The target is a transglycosylase SLT domain-containing protein from Rhodospirillales.

Target sequence: MMILYLKCMLAVAAATSLPPRVLPVIQAIEGGRVGMARADANGTEDLGVMQVNSLWLPALAARAMLTEGETRQRLINDPCFNIAAAALILRTYLAETHGALLPAIGDYHSHTPALNAAYLAQAEQTAARLFNTPDR

Starting antibody Fv, numbered sequentially along each chain: VH: EVQLVQSGAEVKKPGESLKISCKGSGYKSKIYAFGWVRQMPGKGLEWMGIINLLNSRTRYSPSFQGQVTISADKSISTAYLQWSSLKASDTAMYYCARHNLTFGQSWIFDYWGQGTLVTVSS VL: QSVLTQPPSVSGAPGQRVTISCTGSSSNIGRDNLVHWYQQLPGTAPKLLIYGNSYRPSGVPDRFSGSKSGTSASLAITGLQSEDEADYYCQSYDDSLSGGVFGGGTKLTVL

Folding the sequences together gives this model.
């Protein structure tokens, strides 16, 4: 199956008012998995199926009523919790981009304000591969 | 089917203590929280606080911090709201409502109890 | 006062459309926090009506719809029916309070 955790992604998209195709596209690009914690050069980590960055732990912990340590473990080991956290992060970037979806997706990936054309092209190609390609 | 069942109506005098309950059933996951909501006669809904049933952590609205105690017994899926000394101004309907912590960022109260009417008068 | 501001009342005739506004601030709706709506029929507990700005739970007719823009949200009811007479509450998360916040409620009267 090309779309991992589809049931959860649809439920999370509904609960967070995101288009249903956004989370699968981000997951496919980020390539994270259950049990994954990848260290970054700046002392942060990217966690789990959506590669949620550890800079978000204080905000995520507050909303989930967990400690930062509990939140980190859940992000690593619970794919639906991770996907829901990624949705919150994307909502935050949507507010900063005034609803502009592609710049918000770019901000999720890079952690910088700048978004390059190659990432946007990759996002469009990934969406076409997952959703718009009939039989090939 | 998810149900939240609250304890029955209470008639009390000022200065008395009280503990009311909310029992959840009909779901298999324990990844949830119970919120307490006050509705004074003829008034709107006021969020009082919430308890995470997994770890018993609480969070109170500033207006209710120190005025009530929220607690839980995870083994029977029950949350409690408690006053050490009731005031006449505590006369209200009290609702419990469920929040699914898997979607913690959304803060949806998807199921509600039937309410517990508390009347405090001399 | 409630953190989210709603008109105290609205009214409409059967079959017509009404809207109920919900105005927040930069610490809640304006931070793109989601808006949920609850219906409270006379003498009953509140019930989830709309969640995630615009989604309907199973069993809620599609004549109920929600939207959000900037620091405000709106509940629209079309094809108004006598059973829609109720109190309606908006709700969101407030980052400054780290908790849920409700609007003051709107009484809908069907004329």
């Amino acid at each position: 199956m090309m779309i991992l955790y589809l049931k959860c992604m649809l439920a999370v998209a509904a609960a967070t008012s995101l288009p249903p195709r956004v989370l699968p596209v981000i997951q496919a690009i980020e390539g994270g998995r259950v049990g994954m914690a990848r260290a970054d050069a700046n002392g942060t980590e990217d966690l789990g199926v959506m590669q949620v960055n550890s800079l978000w732990l204080p905000a995520l912990a507050a909303r989930a009523m967990l400690t930062e340590g509990e939140t980190r473990q859940r992000l690593i080991n619970d794919p639906c919790f991770n996907i829901a956290a990624a949705a919150l992060i994307l909502r935050t970037y949507l507010a900063e981009t005034h609803g502009a979806l592609l710049p918000a997706i770019g901000d999720y990936h890079s952690h910088t304000p700048a978004l390059n054309a190659a990432y946007l092209a990759q996002a469009e190609q990934t969406a076409a591969r997952l959703f718009n390609t009939p039989d090939r | 089917e998810v149900q939240l069942v609250q304890s029955g109506a209470e008639v009390k005098k000022p200065g008395e203590s009280l503990k009311i309950s909310c029992k959840g059933s009909g779901y298999k996951s324990k990844i949830y929280a119970f919120g307490w909501v006050r509705q004074m006669p003829g008034k709107g809904l006021e969020w009082m606080g919430i308890i995470n049933l997994l770890n018993s952590r609480t969070r109170y609205s500033p207006s209710f911090q120190g005025q009530v105690t929220i607690s839980a017994d995870k083994s029977i899926s029950t949350a409690y709201l408690q006053w050490s000394s009731l005031k006449a101004s505590d006369t209200a309907m009290y609702y419990c409502a469920r929040h699914n912590l898997t979607f913690g960022q959304s803060w949806i109260f998807d199921y509600w109890g039937q309410g517990t009417l508390v009347t405090v008068s001399s | 006062q409630s953190v989210l501001t709603q008109p105290p009342s609205v009214s409409g005739a059967p079959g017509q459309r009404v809207t109920i506004s919900c105005t927040g601030s930069s610490s809640n709706i304006g931070r793109d926090n989601l808006v949920h709506w609850y219906q409270q029929l006379p003498g009953t507990a509140p019930k989830l009506l709309i969640y995630g700005n615009s989604y309907r739970p199973s069993g809620v007719p599609d004549r109920f719809s929600g939207s959000k823009s900037g620091t405000s949200a709106s509940l629209a009811i079309t094809g108004l029916q006598s059973e829609d007479e109720a109190d309606y509450y908006c709700q969101s998360y407030d980052d400054s309070l780290s908790g849920g916040v409700f609007g003051g409620g709107t009484k809908l009267t069907v004329l």

Every structure and binding outcome here comes from computation, not from experimental measurement.

## Light-chain Y51V

What does the framework mutation light-chain Y51V do to the starting design?

Prediction: It is predicted to strengthen binding, and this mutant becomes the working design. Valine rests against target A15 just as tyrosine does, although light-chain Y55 loses its packing with target S17. A compact nonpolar group seems sufficient here, but the contacts do not explain the gain.

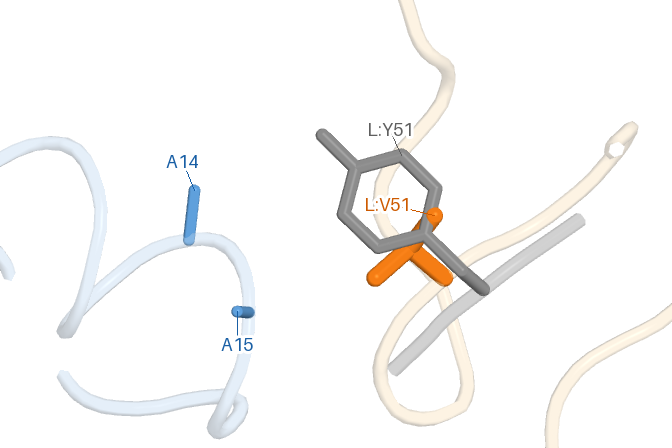
Light-chain Y51V beside target A14 and A15, with the old side chain gray, the new one orange and target residues blue. Here and below, any dashes link polar atoms that lie close in one sampled model; some don't hold up in repeat predictions, and the text doesn't count them.

## Light-chain R31V

How does light-chain R31V, in CDR-L1, fare?

Prediction: The predicted loss is large. Arginine only grazes target A95, yet the valine mutant cannot be placed reliably on the target. So faint a contact leaves the result unexplained.

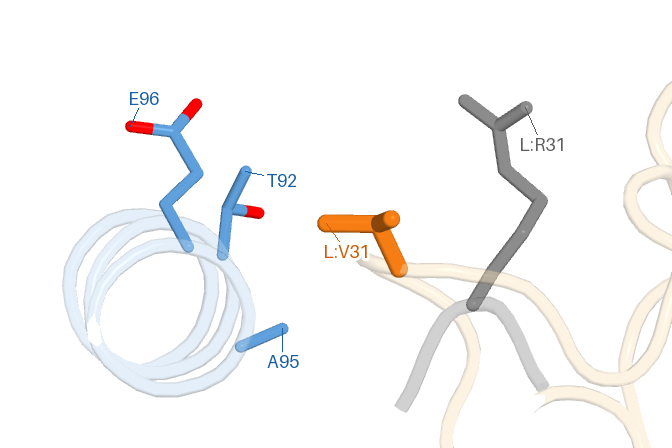
Light-chain R31V near target T92, A95 and E96.

## Heavy-chain T102L

What follows from heavy-chain T102L in CDR-H3?

Prediction: Binding is predicted to weaken sharply. Threonine sits against target C80, whereas leucine yields no dependable model of the complex. The site may lack room for a longer side chain or may favor threonine's hydroxyl.

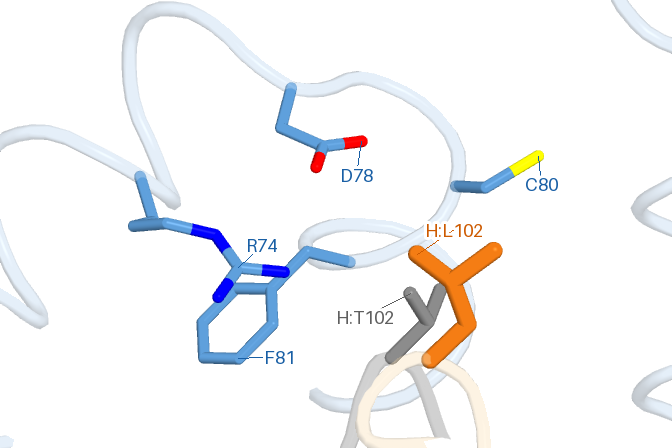
Heavy-chain T102L with target R74, D78, C80 and F81.

## Light-chain L34E

What happens when light-chain L34E adds a charge to CDR-L1?

Prediction: A large predicted loss follows. Leucine lies against target T16, and with glutamate the binding arrangement becomes uncertain. A carboxylate is costly to remove from water and probably suits this packing role poorly.

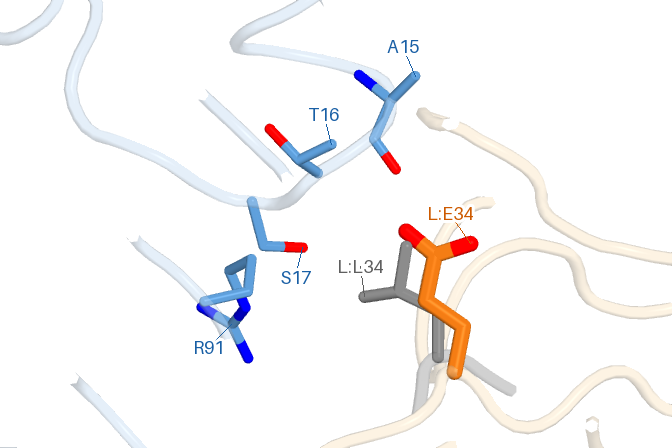
Light-chain L34E among target A15, T16, S17 and R91.

## Heavy-chain W107Q

How does CDR-H3 respond to heavy-chain W107Q?

Prediction: The mutation is predicted to weaken binding greatly. Tryptophan hydrogen-bonds to the backbone of target R63 and leans on target M65, while the mutant has no trustworthy placement. Glutamine can also donate a hydrogen bond, so the ring's shape and broad surface likely matter.

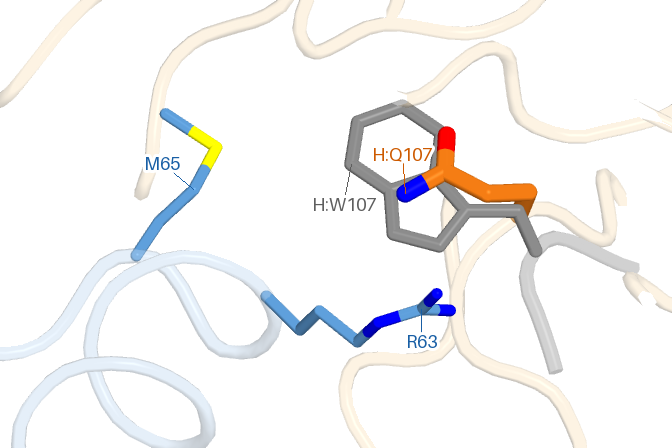
Heavy-chain W107Q beside target R63 and M65.

## Heavy-chain R57G

What is the effect of heavy-chain R57G in CDR-H2?

Prediction: This is a large predicted loss. Arginine forms a salt bridge with target E70, and the glycine mutant's position on the target is unresolved. Glycine cannot supply that charge and may also loosen the loop.

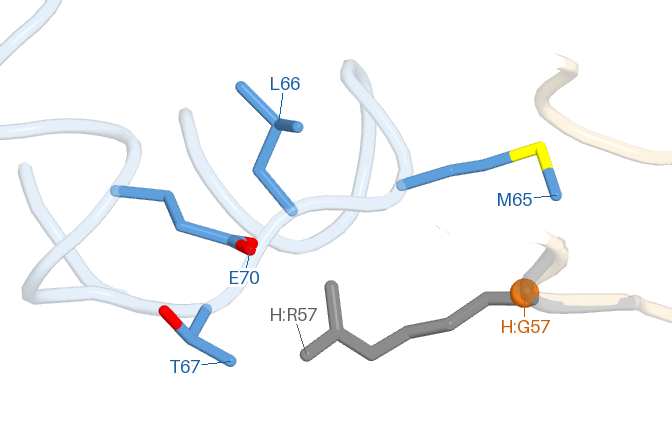
Heavy-chain R57G, overlaid on the earlier design's pose, near target M65, L66, T67 and E70.

## Heavy-chain Q105I

What comes of heavy-chain Q105I in CDR-H3?

Prediction: It brings a predicted gain and joins light-chain Y51V in the working design. Glutamine contacts target L88 and hydrogen-bonds through its backbone to target R63. Isoleucine keeps both interactions and adds packing against target R63, A84 and A85. This largely nonpolar helical surface appears to prefer a hydrocarbon to an amide.

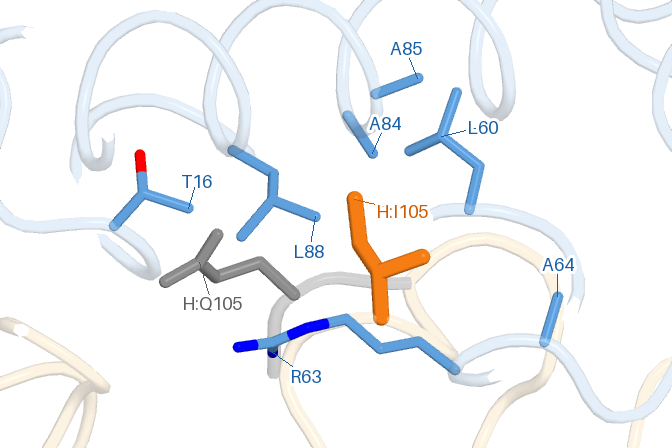
Heavy-chain Q105I among target R63, A64, A84, A85 and L88.

## Light-chain G52V

Does light-chain G52V, in CDR-L2, alter binding?

Prediction: Binding is predicted to weaken severely. Glycine skims target A14, A15 and S17, but valine leaves no convincing bound arrangement. The loop may pass too close for a side chain, or need a backbone shape that favors glycine.

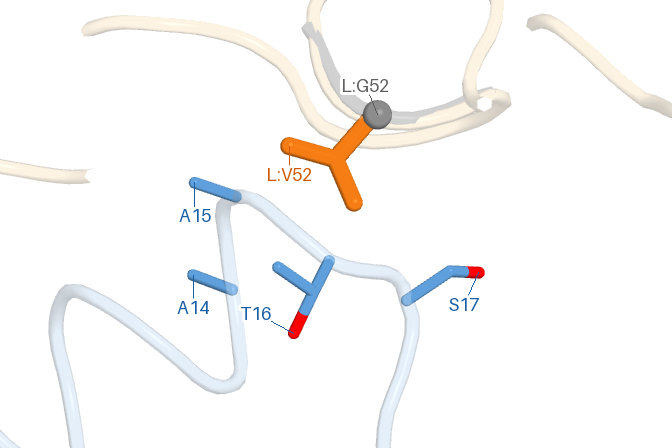
Light-chain G52V, overlaid on the earlier design's pose, beside target A14 through S17.

## Heavy-chain R59L

Where does heavy-chain R59L, in CDR-H2, leave the design?

Prediction: The result is a predicted loss. Arginine hydrogen-bonds to the backbone of target A62 and rests on target M65, whereas leucine merely brushes M65. Elsewhere, heavy-chain F103 gains packing with target A11, and heavy-chain I105 loses it with target A84. The missing hydrogen-bond donor is a plausible cause.

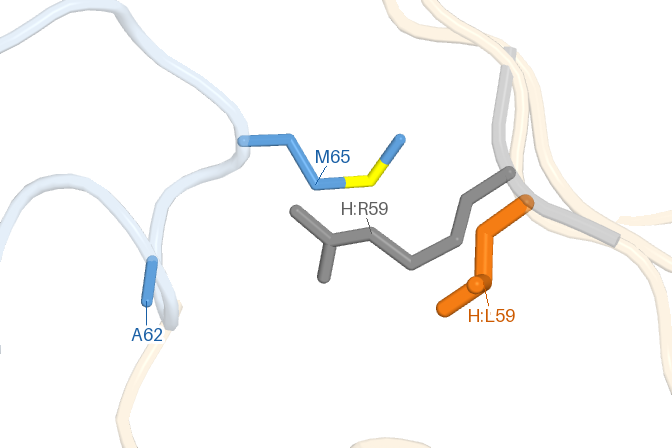
Heavy-chain R59L with target A62 and M65.

## Heavy-chain F103I

What does heavy-chain F103I change in CDR-H3?

Prediction: Predicted binding is essentially unchanged, and the working design keeps phenylalanine. The ring presses against target V12, while isoleucine only lightly meets target V12, A15 and A84. New packing between heavy-chain T102 and target F81 may compensate.

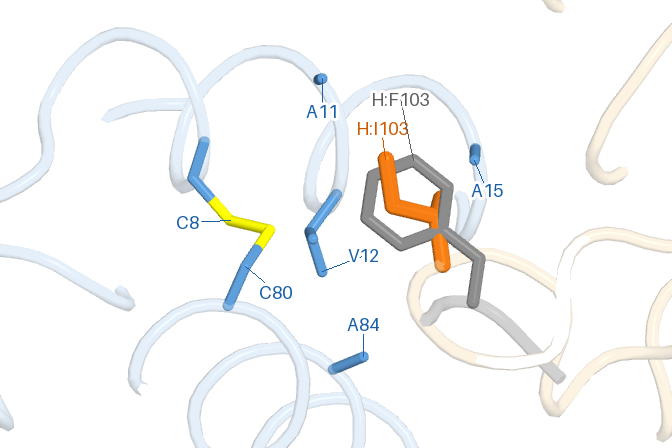
Heavy-chain F103I among target V12, A15, C80 and A84.

## Light-chain D32G

How does light-chain D32G, in CDR-L1, compare with the working design?

Prediction: The predicted gain is large, and the mutation is carried forward. Aspartate makes a salt bridge with target R91 and packs against target A95; glycine scarcely reaches either. Meanwhile, the backbones of heavy-chain L101 and T102 gain hydrogen bonds to target R74. Heavy-chain F103 picks up target A84, and heavy-chain T102 loses its packing with target C80. Glycine may let the antibody settle differently, with CDR-H3 contacts outweighing the salt bridge.

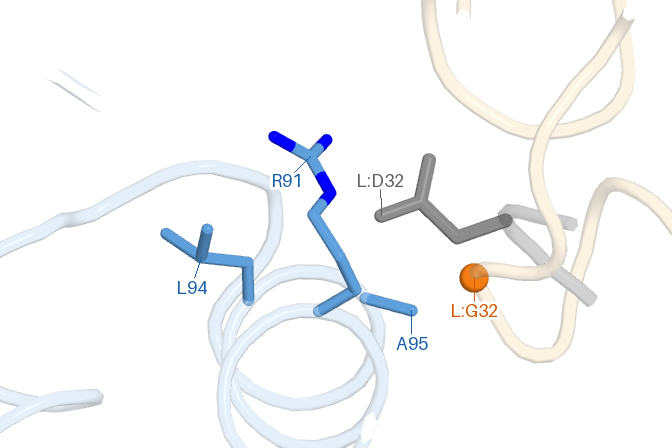
Light-chain D32G near target R91, L94 and A95.

## Light-chain L34I

What results from exchanging isomers in CDR-L1 with light-chain L34I?

Prediction: The exchange is predicted to weaken binding greatly. Both residues contact target T16 and R91, but the mutant loses the bond from heavy-chain T102 to target R74 and the packing of heavy-chain F103 against target A84. Together with light-chain L34E, this suggests that leucine's shape matters as well as its nonpolar character.

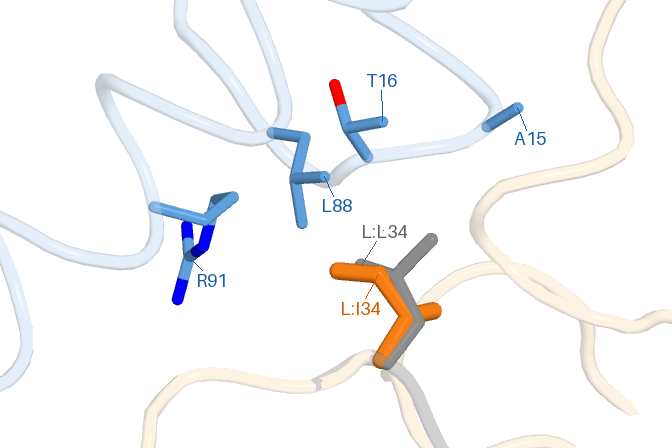
Light-chain L34I among target A15, T16, L88 and R91.

## Light-chain D95G

What does light-chain D95G do in CDR-L3?

Prediction: It causes a large predicted loss. Aspartate forms a salt bridge with target R63, while glycine holds no lasting contact. Several antibody residues surround that arginine, which may make a countercharge especially valuable.

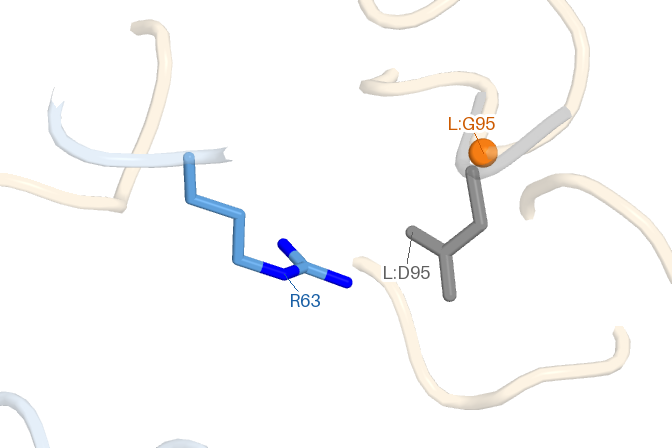
Light-chain D95G beside target R63.

## Heavy-chain R57H

How does heavy-chain R57H, in CDR-H2, turn out?

Prediction: Binding is predicted to weaken, so arginine stays. The salt bridge to target E70 gives way to a hydrogen bond with the backbone of target M65. Shorter and mostly neutral, histidine seems to offer partial compensation that glycine cannot.

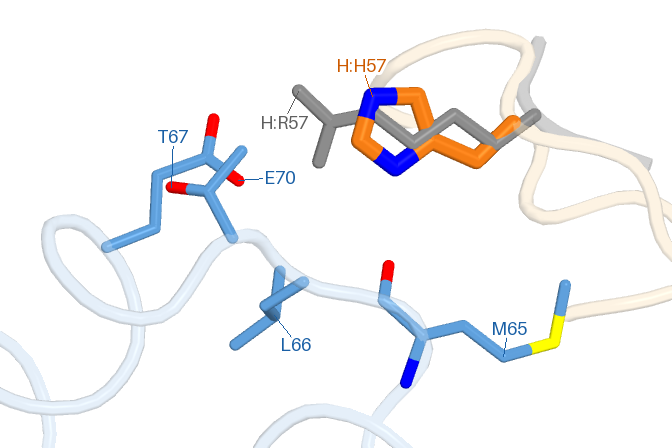
Heavy-chain R57H near target M65, L66, T67 and E70.

## What the target favors

The best design combines light-chain Y51V + heavy-chain Q105I + light-chain D32G, for a large predicted gain over the start.

Final sequence: VH: EVQLVQSGAEVKKPGESLKISCKGSGYKSKIYAFGWVRQMPGKGLEWMGIINLLNSRTRYSPSFQGQVTISADKSISTAYLQWSSLKASDTAMYYCARHNLTFGISWIFDYWGQGTLVTVSS VL: QSVLTQPPSVSGAPGQRVTISCTGSSSNIGRGNLVHWYQQLPGTAPKLLIVGNSYRPSGVPDRFSGSKSGTSASLAITGLQSEDEADYYCQSYDDSLSGGVFGGGTKLTVL

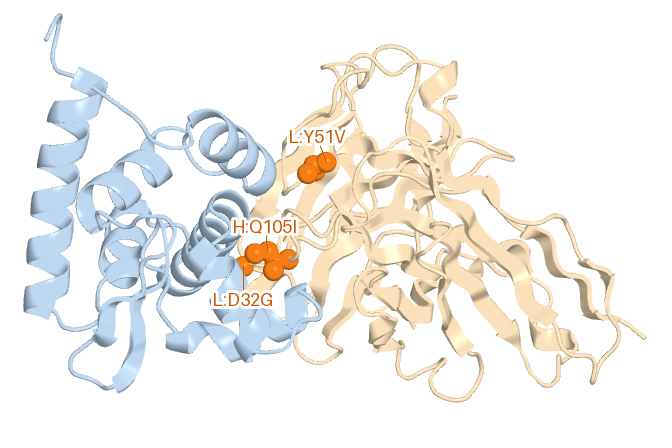
The final complex, with the target pale blue, the antibody pale orange and side chains that differ from the start as orange spheres.

The predictions favor surrounding target R63 with an acid at light-chain 95, hydrogen bonds from light-chain N33 and heavy-chain W107, and aromatic packing from light-chain Y93. Nonpolar isoleucine at heavy-chain 105 suits target A84, A85 and L88. Arginine is preferred at heavy-chain 57 and 59, reaching target E70 and the backbone of target A62 respectively.

In the light chain, the predictions favor valine at 51 and glycine at 52 beside target A15 and S17, and leucine at 34. Glycine at 32 appears to help the CDR-H3 backbone engage target R74.

Heavy-chain 103 tolerates either phenylalanine or isoleucine. The predictions argue against leucine at heavy-chain 102, glutamine at heavy-chain 107, valine at light-chain 31 or 52, glutamate or isoleucine at light-chain 34, and giving up the salt bridges to target R63 and E70.